The target is an HTH cro/C1-type domain-containing protein from Bacillales.

Target sequence: MENMQLAQRIRAFRKLKGFTQQELAEKSGVSLALLGAVERGNRRADEQMLTKIAQCLGISLAELKSDL

Starting nanobody, numbered sequentially along the chain: QVQLQESGGGLVQPGGSLRLSCAASGFTLRRYGMSWVRQAPGEGREWVSYISGELGFTYYADSVKGRFTIARDNVKNTLYLLMDSLKSDDTAVYYCARVNFRGASSTIIGLLGVWGQGTQVTVSS

The predicted pose of the binder on its target:
Amino acid sequence: MENMQLAQRIRAFRKLKGFTQQELAEKSGVSLALLGAVERGNRRADEQMLTKIAQCLGISLAELKSDL
Amino acid sequence: QVQLQESGGGLVQPGGSLRLSCAASGFTLRRYGMSWVRQAPGEGREWVSYISGELGFTYYADSVKGRFTIARDNVKNTLYLLMDSLKSDDTAVYYCARVNFRGASSTIIGLLGVWGQGTQVTVSS
């Protein structure tokens, strides 16, 4: 549940920013293969990865993770 | 009780300006991502603008970029949409909405969980 919920939220905010997966991977420093797997719900993203992604998407980590 | 109430809609001429307000009660506006969404007659909902929680970064649909400005006043706990250079295609009911942090969706509209009642904007040629 948490992996798929997070995957969907990453995709929603990535589309909001107008980034392809490749663009987000390049700007965040996360490999495209890993980002793709995370966005499909097939891999867990650690907090360091999520922090990089949130910064690139212009949202807080808490907003990305639903931690409010 | 968590509520959003829009106001400020009305009839304007093409090229005109309008400011929509969205008063939030029952929660602190600044802590949540907030969005404006519109729905024209016979159409689906169209995402218009988003402001991120805490950080306050703003995002706009291509159809309104450069003409609309989303803003918030944390003292008044109120969200705004400043609309300039209005066109007939902007005619719609405009909704203010808050991100539902328990939501899961691959679209911004799908993440919205608290909605206002809407305010009508009509741009007549």

Every structure and every shift in binding described here is a computational prediction, unconfirmed by measurement.

## Round 1: Y50L+L55F

Should Y50L+L55F go into the binder? No, the pair is predicted to undermine binding.

In the starting binder's CDR2 loop, Y50 rests against target F13 and L16 and hydrogen-bonds to target E63, while L55 lies against target I59. Leucine at 50 cannot make that side-chain bond, and phenylalanine at 55 needs more room. The variant has no reliable modelled pose, and either change could be responsible. The start remains the running best.

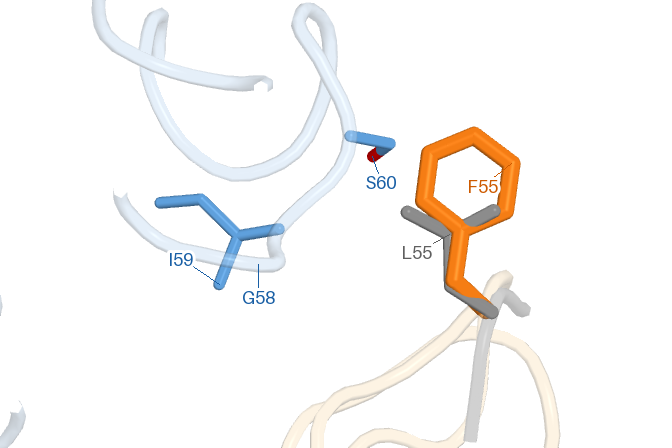
Binder change L55F near target G58, I59 and S60, with the old side chain in gray, the new one in orange and target residues in blue. In every panel, a dashed line is a polar contact in that particular model; a bond that most other predictions lack is treated as absent in the text.

## Round 2: S52N+L55N

Does S52N+L55N weaken or strengthen the binder's grip? It weakens the predicted grip severely.

Binder S52, in CDR2, hydrogen-bonds to the backbone of target G58 and joins binder L55 against target I59. Asparagine is larger than serine and much more polar than leucine, so crowding at 52 and a lost hydrophobic contact at 55 are both plausible. The new complex is too uncertain to tell them apart.

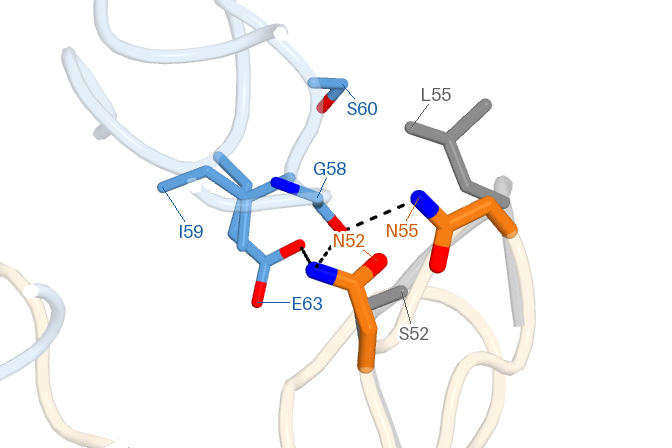
Binder changes S52N+L55N beside target G58, I59, S60 and E63.

## Round 3: Y59T

Does Y59T leave affinity intact? No, predicted affinity drops.

Binder Y59, also in CDR2, lies against target L16 and K17 and hydrogen-bonds to the target backbone at L57 and G58. Threonine keeps a hydroxyl, but it is short and branches close to the backbone, so it may not reach the same surface. With no dependable pose for the variant, that remains an inference.

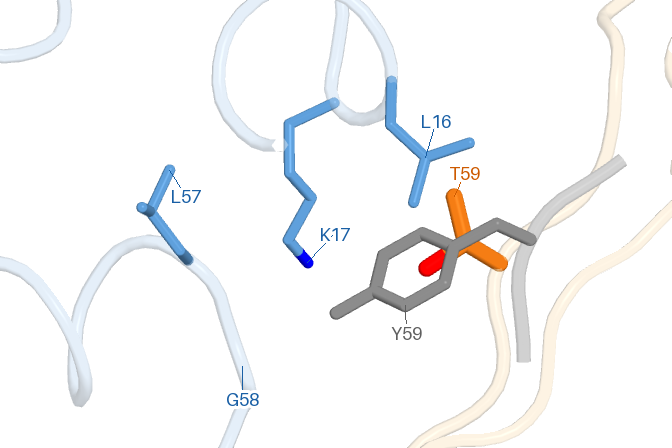
Binder change Y59T with target L16, K17, L57 and G58.

## Round 4: F101P+S106D

Does F101P+S106D cost us anything in binding? No, it gains predicted binding and becomes the running best.

Both positions are in the binder's CDR3. P101 keeps the backbone hydrogen bond to target S66, though it gives up the phenylalanine's packing against target S66 and L68. Where S106 simply rests against target R11, D106 adds a salt bridge to it and a backbone hydrogen bond to target K15. A negative charge beside this positive stretch of helix is an appealing explanation, but neither change is tested alone.

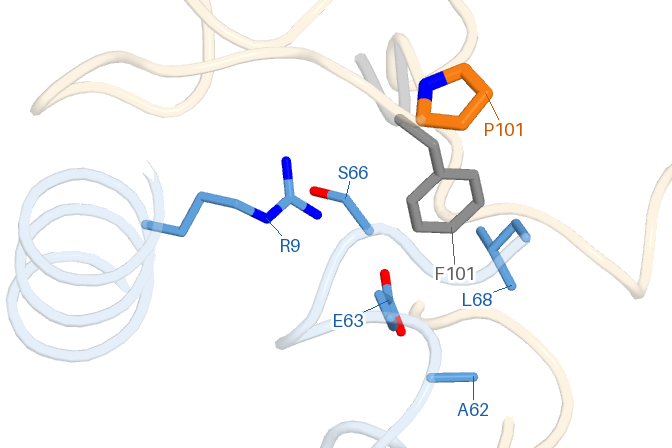
Binder change F101P among target R9, A62, E63, S66 and L68.

## Round 5: S105Q

Should S105Q be carried forward? No, it is expected to weaken binding.

Binder S105, in CDR3, only grazes target Q8, R9 and A12, and the longer glutamine does no more. Neighbouring binder A104 even gains a backbone hydrogen bond to target Q8, so the contacts do not explain the decline.

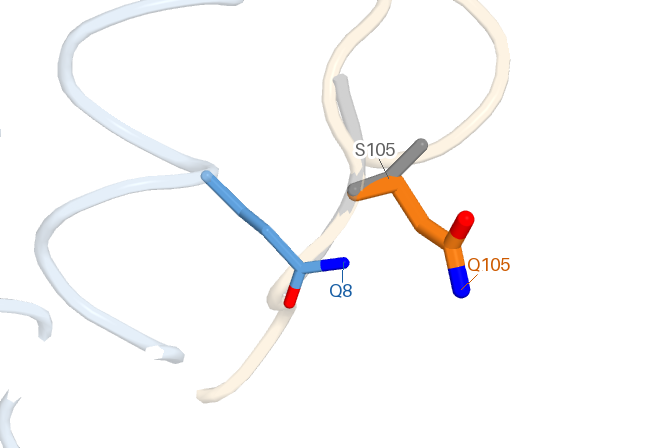
Binder change S105Q next to target Q8.

## Round 6: G103N

Does G103N loosen or tighten the hold on the target? Neither, the computed hold is essentially unchanged.

Binder G103, in CDR3, makes a backbone hydrogen bond to target R9. Asparagine merely brushes that residue, while binder D106 picks up contact with target Q8. The loss and gain may offset each other. The running best keeps its glycine.

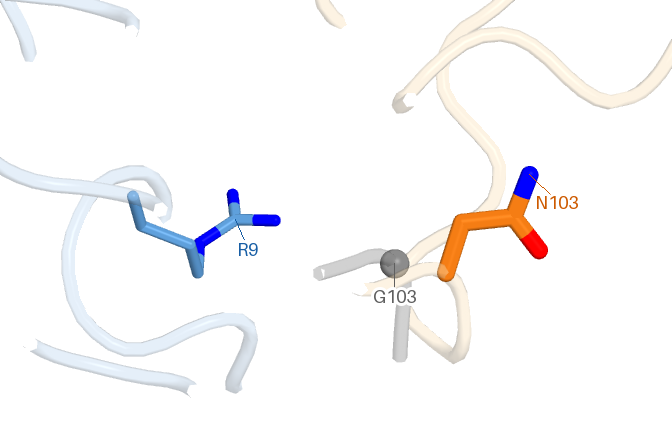
Binder change G103N next to target R9.

## Round 7: F57N

Does F57N leave affinity where it is? No, predicted affinity increases, and the change joins the running best.

Binder F57, in CDR2, leans on G58 in a target loop. Asparagine replaces that packing with a hydrogen bond to the same residue's backbone. Glycine has no side chain for a large ring to nestle against, so a polar group that engages its backbone is probably the better match.

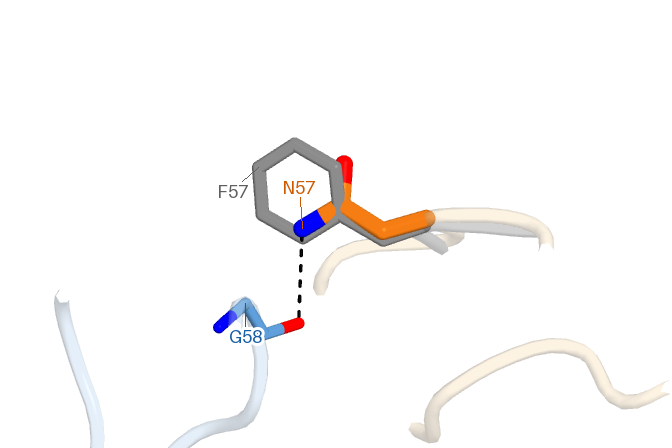
Binder change F57N beside target G58.

## Round 8: Y59L

Does Y59L cost us any binding? Yes, the predicted loss against the running best is large.

Leucine is hydrophobic and could in principle cover target L16 and K17 as binder Y59 does, but it has no hydroxyl to offer the backbone of target L57 and G58. This variant cannot be placed on the target with confidence, so it is unclear whether the missing hydroxyl accounts for the loss.

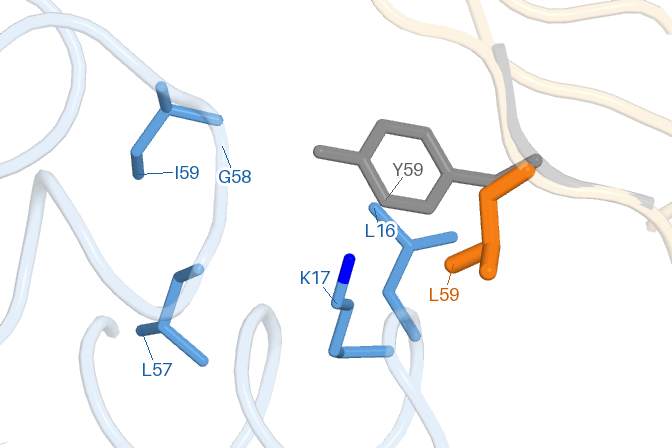
Binder change Y59L, laid onto the earlier design's pose, with target L16, K17, L57, G58 and I59.

## Round 9: S52F

Should S52F go into the next design? No, it is predicted to undermine binding badly.

Binder S52 sits against target I59 while bonding to the backbone of target G58. Phenylalanine removes the hydroxyl and adds a bulky ring. No trustworthy pose emerges, but a reasonable reading is that this spot has room only for something small.

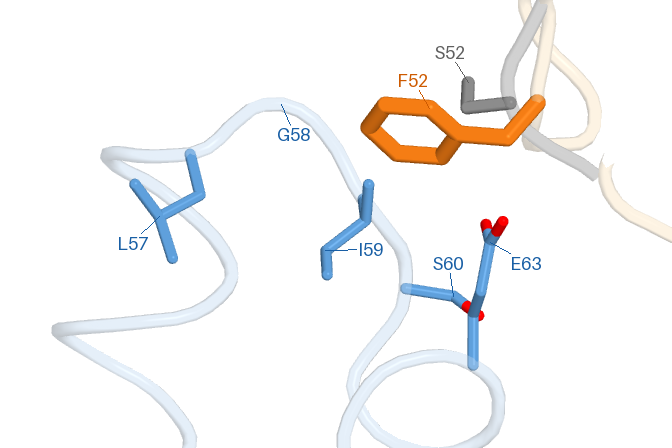
Binder change S52F, overlaid on the earlier design's pose, near target L57, G58, I59, S60 and E63.

## Round 10: T107D

Does T107D weaken or strengthen the grip? It strengthens the modelled grip and is carried into the running best.

Binder T107, in CDR3, skims target A12, and aspartate makes only glancing contact with target A12 and K15. Packing is actually lost between binder D106 and target R11, and between binder I108 and target A12. The contacts therefore do not account for the gain. Attraction to the positive target K15 might, since opposite charges interact without touching closely.

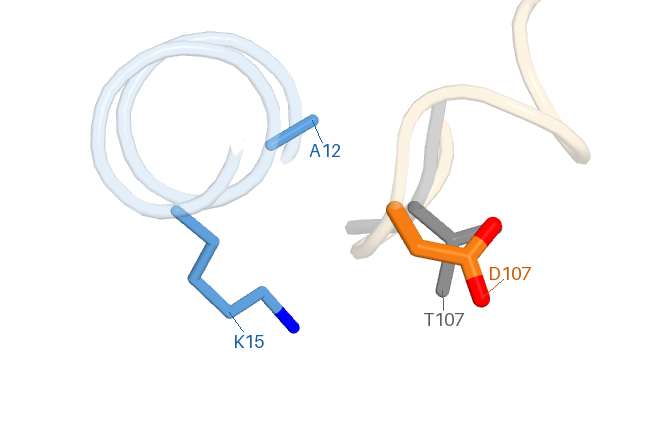
Binder change T107D with target A12 and K15.

## Round 11: G53T

Does G53T leave affinity intact? Yes, computed affinity is about the same.

Binder G53, in CDR2, makes a backbone hydrogen bond to target E63. Threonine keeps it and adds side-chain hydrogen bonding and packing with that glutamate, while binder A104 gains contact with target Q8. The extra contacts bring no clear benefit, perhaps because polar groups must give up water to pair with each other. The running best retains G53.

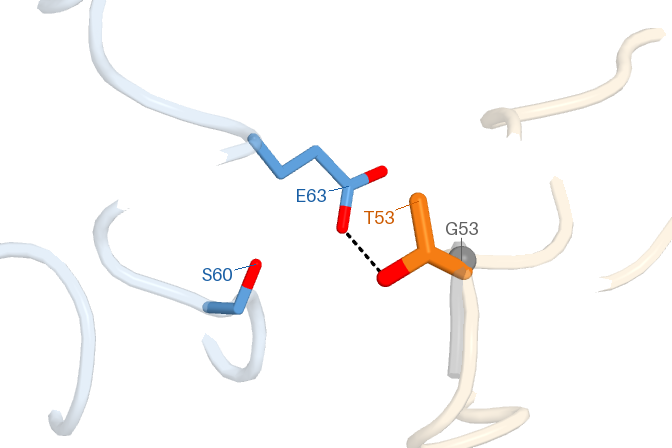
Binder change G53T beside target S60 and E63.

## Round 12: N57H

Does N57H cost us anything at the target? Yes, predicted binding falls.

Binder N57 hydrogen-bonds to the backbone of target G58, whereas histidine only rests against that residue, much as phenylalanine does. Both rings fare worse than asparagine, which suggests that the hydrogen bond matters more here than covering surface. N57 stays.

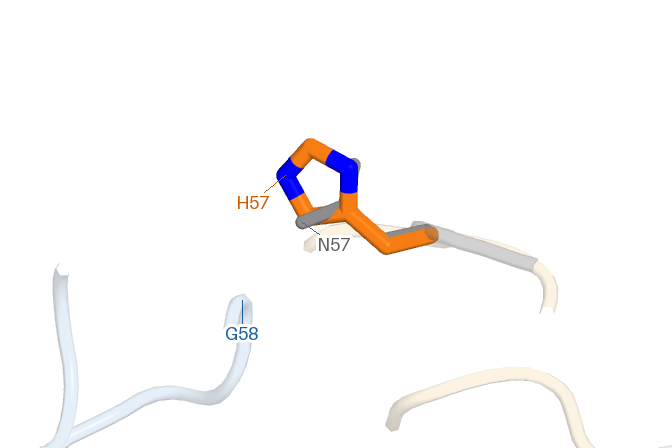
Binder change N57H beside target G58.

## Round 13: L55P

Should L55P join the design? No, it is expected to weaken binding sharply.

Binder L55 makes a hydrophobic contact with target I59, and proline keeps no consistent contact with the target at all. Proline also restricts the backbone and could distort CDR2, so the damage may reach beyond the missing leucine side chain.

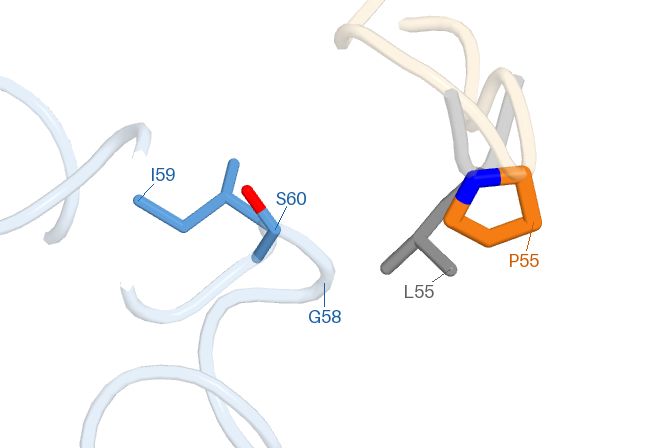
Binder change L55P near target G58, I59 and S60.

## Round 14: S52Y+A104N

Does S52Y+A104N loosen or tighten the binder's hold? It loosens the predicted hold greatly.

In the running best, binder S52 engages target G58 and I59, and binder A104, in CDR3, touches target Q5. The variant's placement is too uncertain to read new contacts from. Tyrosine fits the pattern of larger residues faring poorly at 52, although A104N may contribute too.

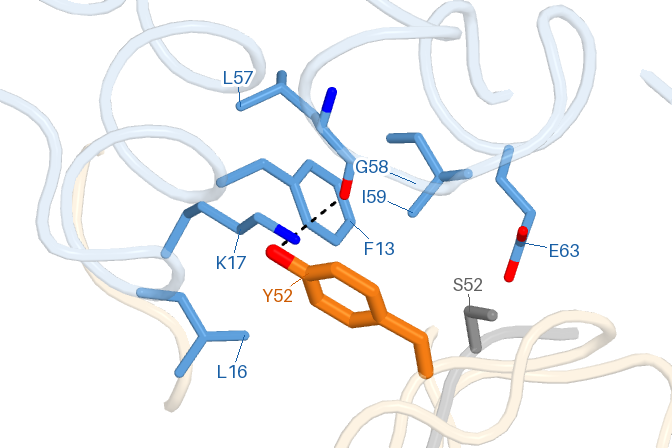
Binder change S52Y among target F13, L16, K17, L57, G58, I59 and E63.

## Round 15: Y59I+D107V

Does Y59I+D107V leave affinity intact? No, modelled affinity drops steeply.

Binder I59 still meets target L16 and K17 but lacks the tyrosine's bonds to the backbone of target L57 and G58. Binder V107 grazes target A12 and K15 as aspartate does, without the charge. Elsewhere, binder G33 gains a backbone hydrogen bond to target E63, and binder D106 regains packing against target R11. The lost charge, the altered shape and bonding at 59, or both may outweigh those gains.

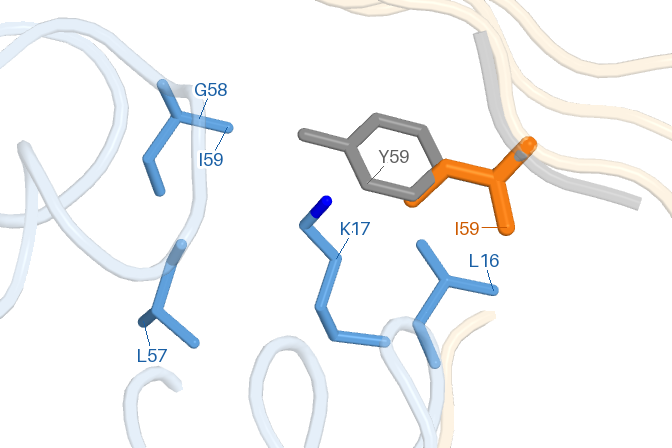
Binder change Y59I with target L16, K17, L57, G58 and I59.

## Round 16: G33Y+L111Y

Does G33Y+L111Y cost us any binding? Yes, a great deal is predicted to be lost.

Binder G33, in CDR1, is only just in contact with target E63, while binder L111, in CDR3, sits against A12 and F13 on a target helix. Tyrosine adds bulk at both places and could crowd either. Without a credible pose or separate variants, the cause stays open.

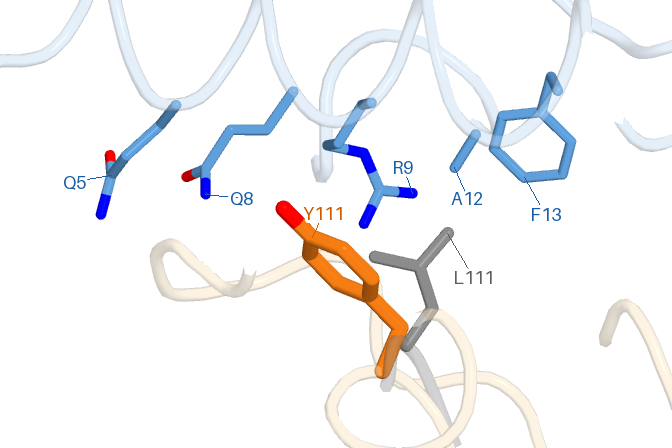
Binder change L111Y, laid onto the earlier design's pose, with target Q5, Q8, R9, A12 and F13.

## Round 17: Y59L

Should Y59L go into the running best, which now carries D107? It is optional, as predicted binding seems unaffected.

Binder L59 keeps the packing against target L16 and K17 and loses the bonds to the backbone of target L57 and G58. Meanwhile, binder G33 and N100 gain backbone hydrogen bonds to target E63 and R9 respectively, and binder Y50 gains contact with target I59. These may compensate.

The same change fares far worse in round 8, where the design differs only at 107. The tyrosine's bonds may be dispensable in some backgrounds, or the gap may reflect uncertainty in the predictions. Y59 is retained.

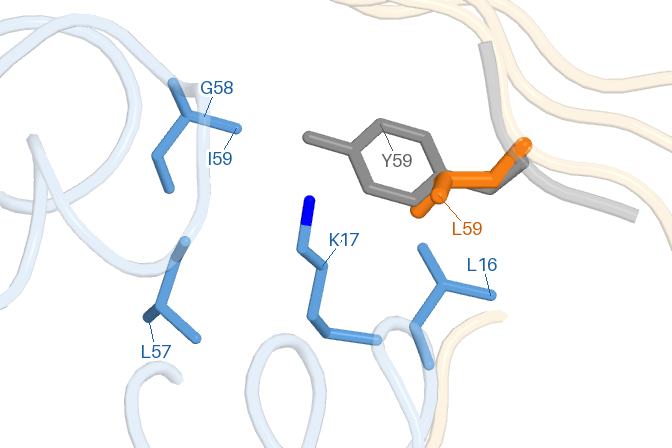
Binder change Y59L beside target L16, K17, L57, G58 and I59.

## Round 18: Y50V

Does Y50V weaken or strengthen the grip? It weakens the computed grip by a wide margin.

Binder Y50 offers a ring to target F13 and L16 and a hydroxyl to target E63. Valine is much shorter and has neither. The variant yields no reliable pose, but losing both roles is a likely cause, consistent with the decline of the pair containing Y50L.

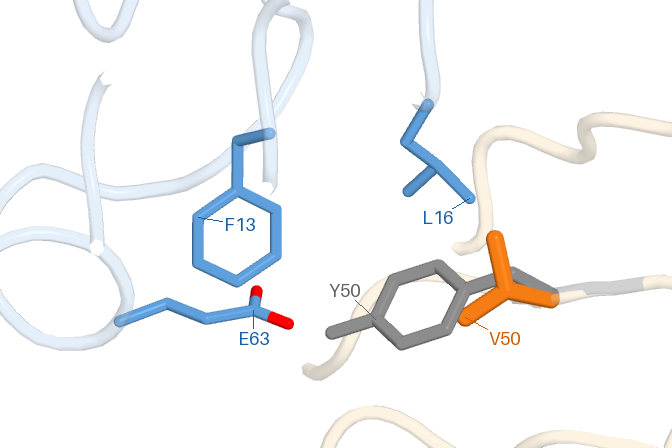
Binder change Y50V, overlaid on the earlier design's pose, with target F13, L16 and E63.

## The design and its target

The best design of the series carries F57N+F101P+S106D+T107D and is predicted to bind far better than the start, with a confidently modelled interface.

Final sequence: QVQLQESGGGLVQPGGSLRLSCAASGFTLRRYGMSWVRQAPGEGREWVSYISGELGNTYYADSVKGRFTIARDNVKNTLYLLMDSLKSDDTAVYYCARVNPRGASDDIIGLLGVWGQGTQVTVSS

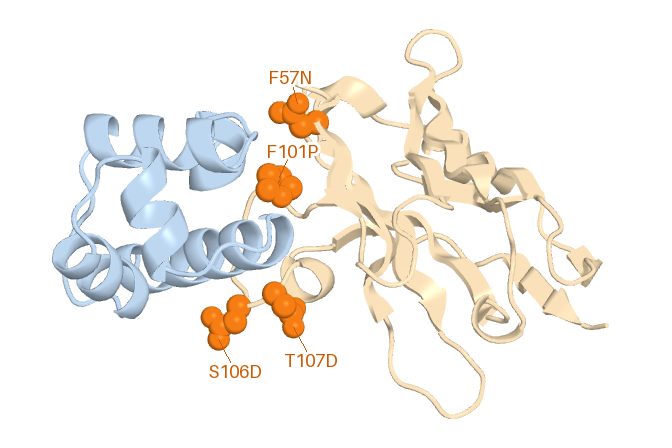
The whole final complex, with the target in pale blue, the binder in pale orange and the side chains that differ from the start as orange spheres.

The predictions favor a binder that covers the target's hydrophobic helix surface at A12, F13 and L16, here using framework W47 along with Y50, Y59, I108 and L111. Tyrosine suits binder position 50, where it also reaches target E63. It is the safest choice at 59 too, where threonine does worse and leucine is tolerated in only one of the two backgrounds tried.

Along the target loop at G58 and I59, the predictions favor a small serine at binder position 52, a hydrophobic leucine at 55 and an asparagine at 57 that bonds to the target backbone. Near target R11 and K15, they favor acidic CDR3 residues: D107 helps on its own, and D106 is supported as a pair with P101, which preserves the backbone bond to target S66.

The binder changes to avoid, by these predictions, are larger residues at 52, short aliphatic ones at 50, proline at 55, rings at 57, glutamine at 105 and tyrosines together at 33 and 111.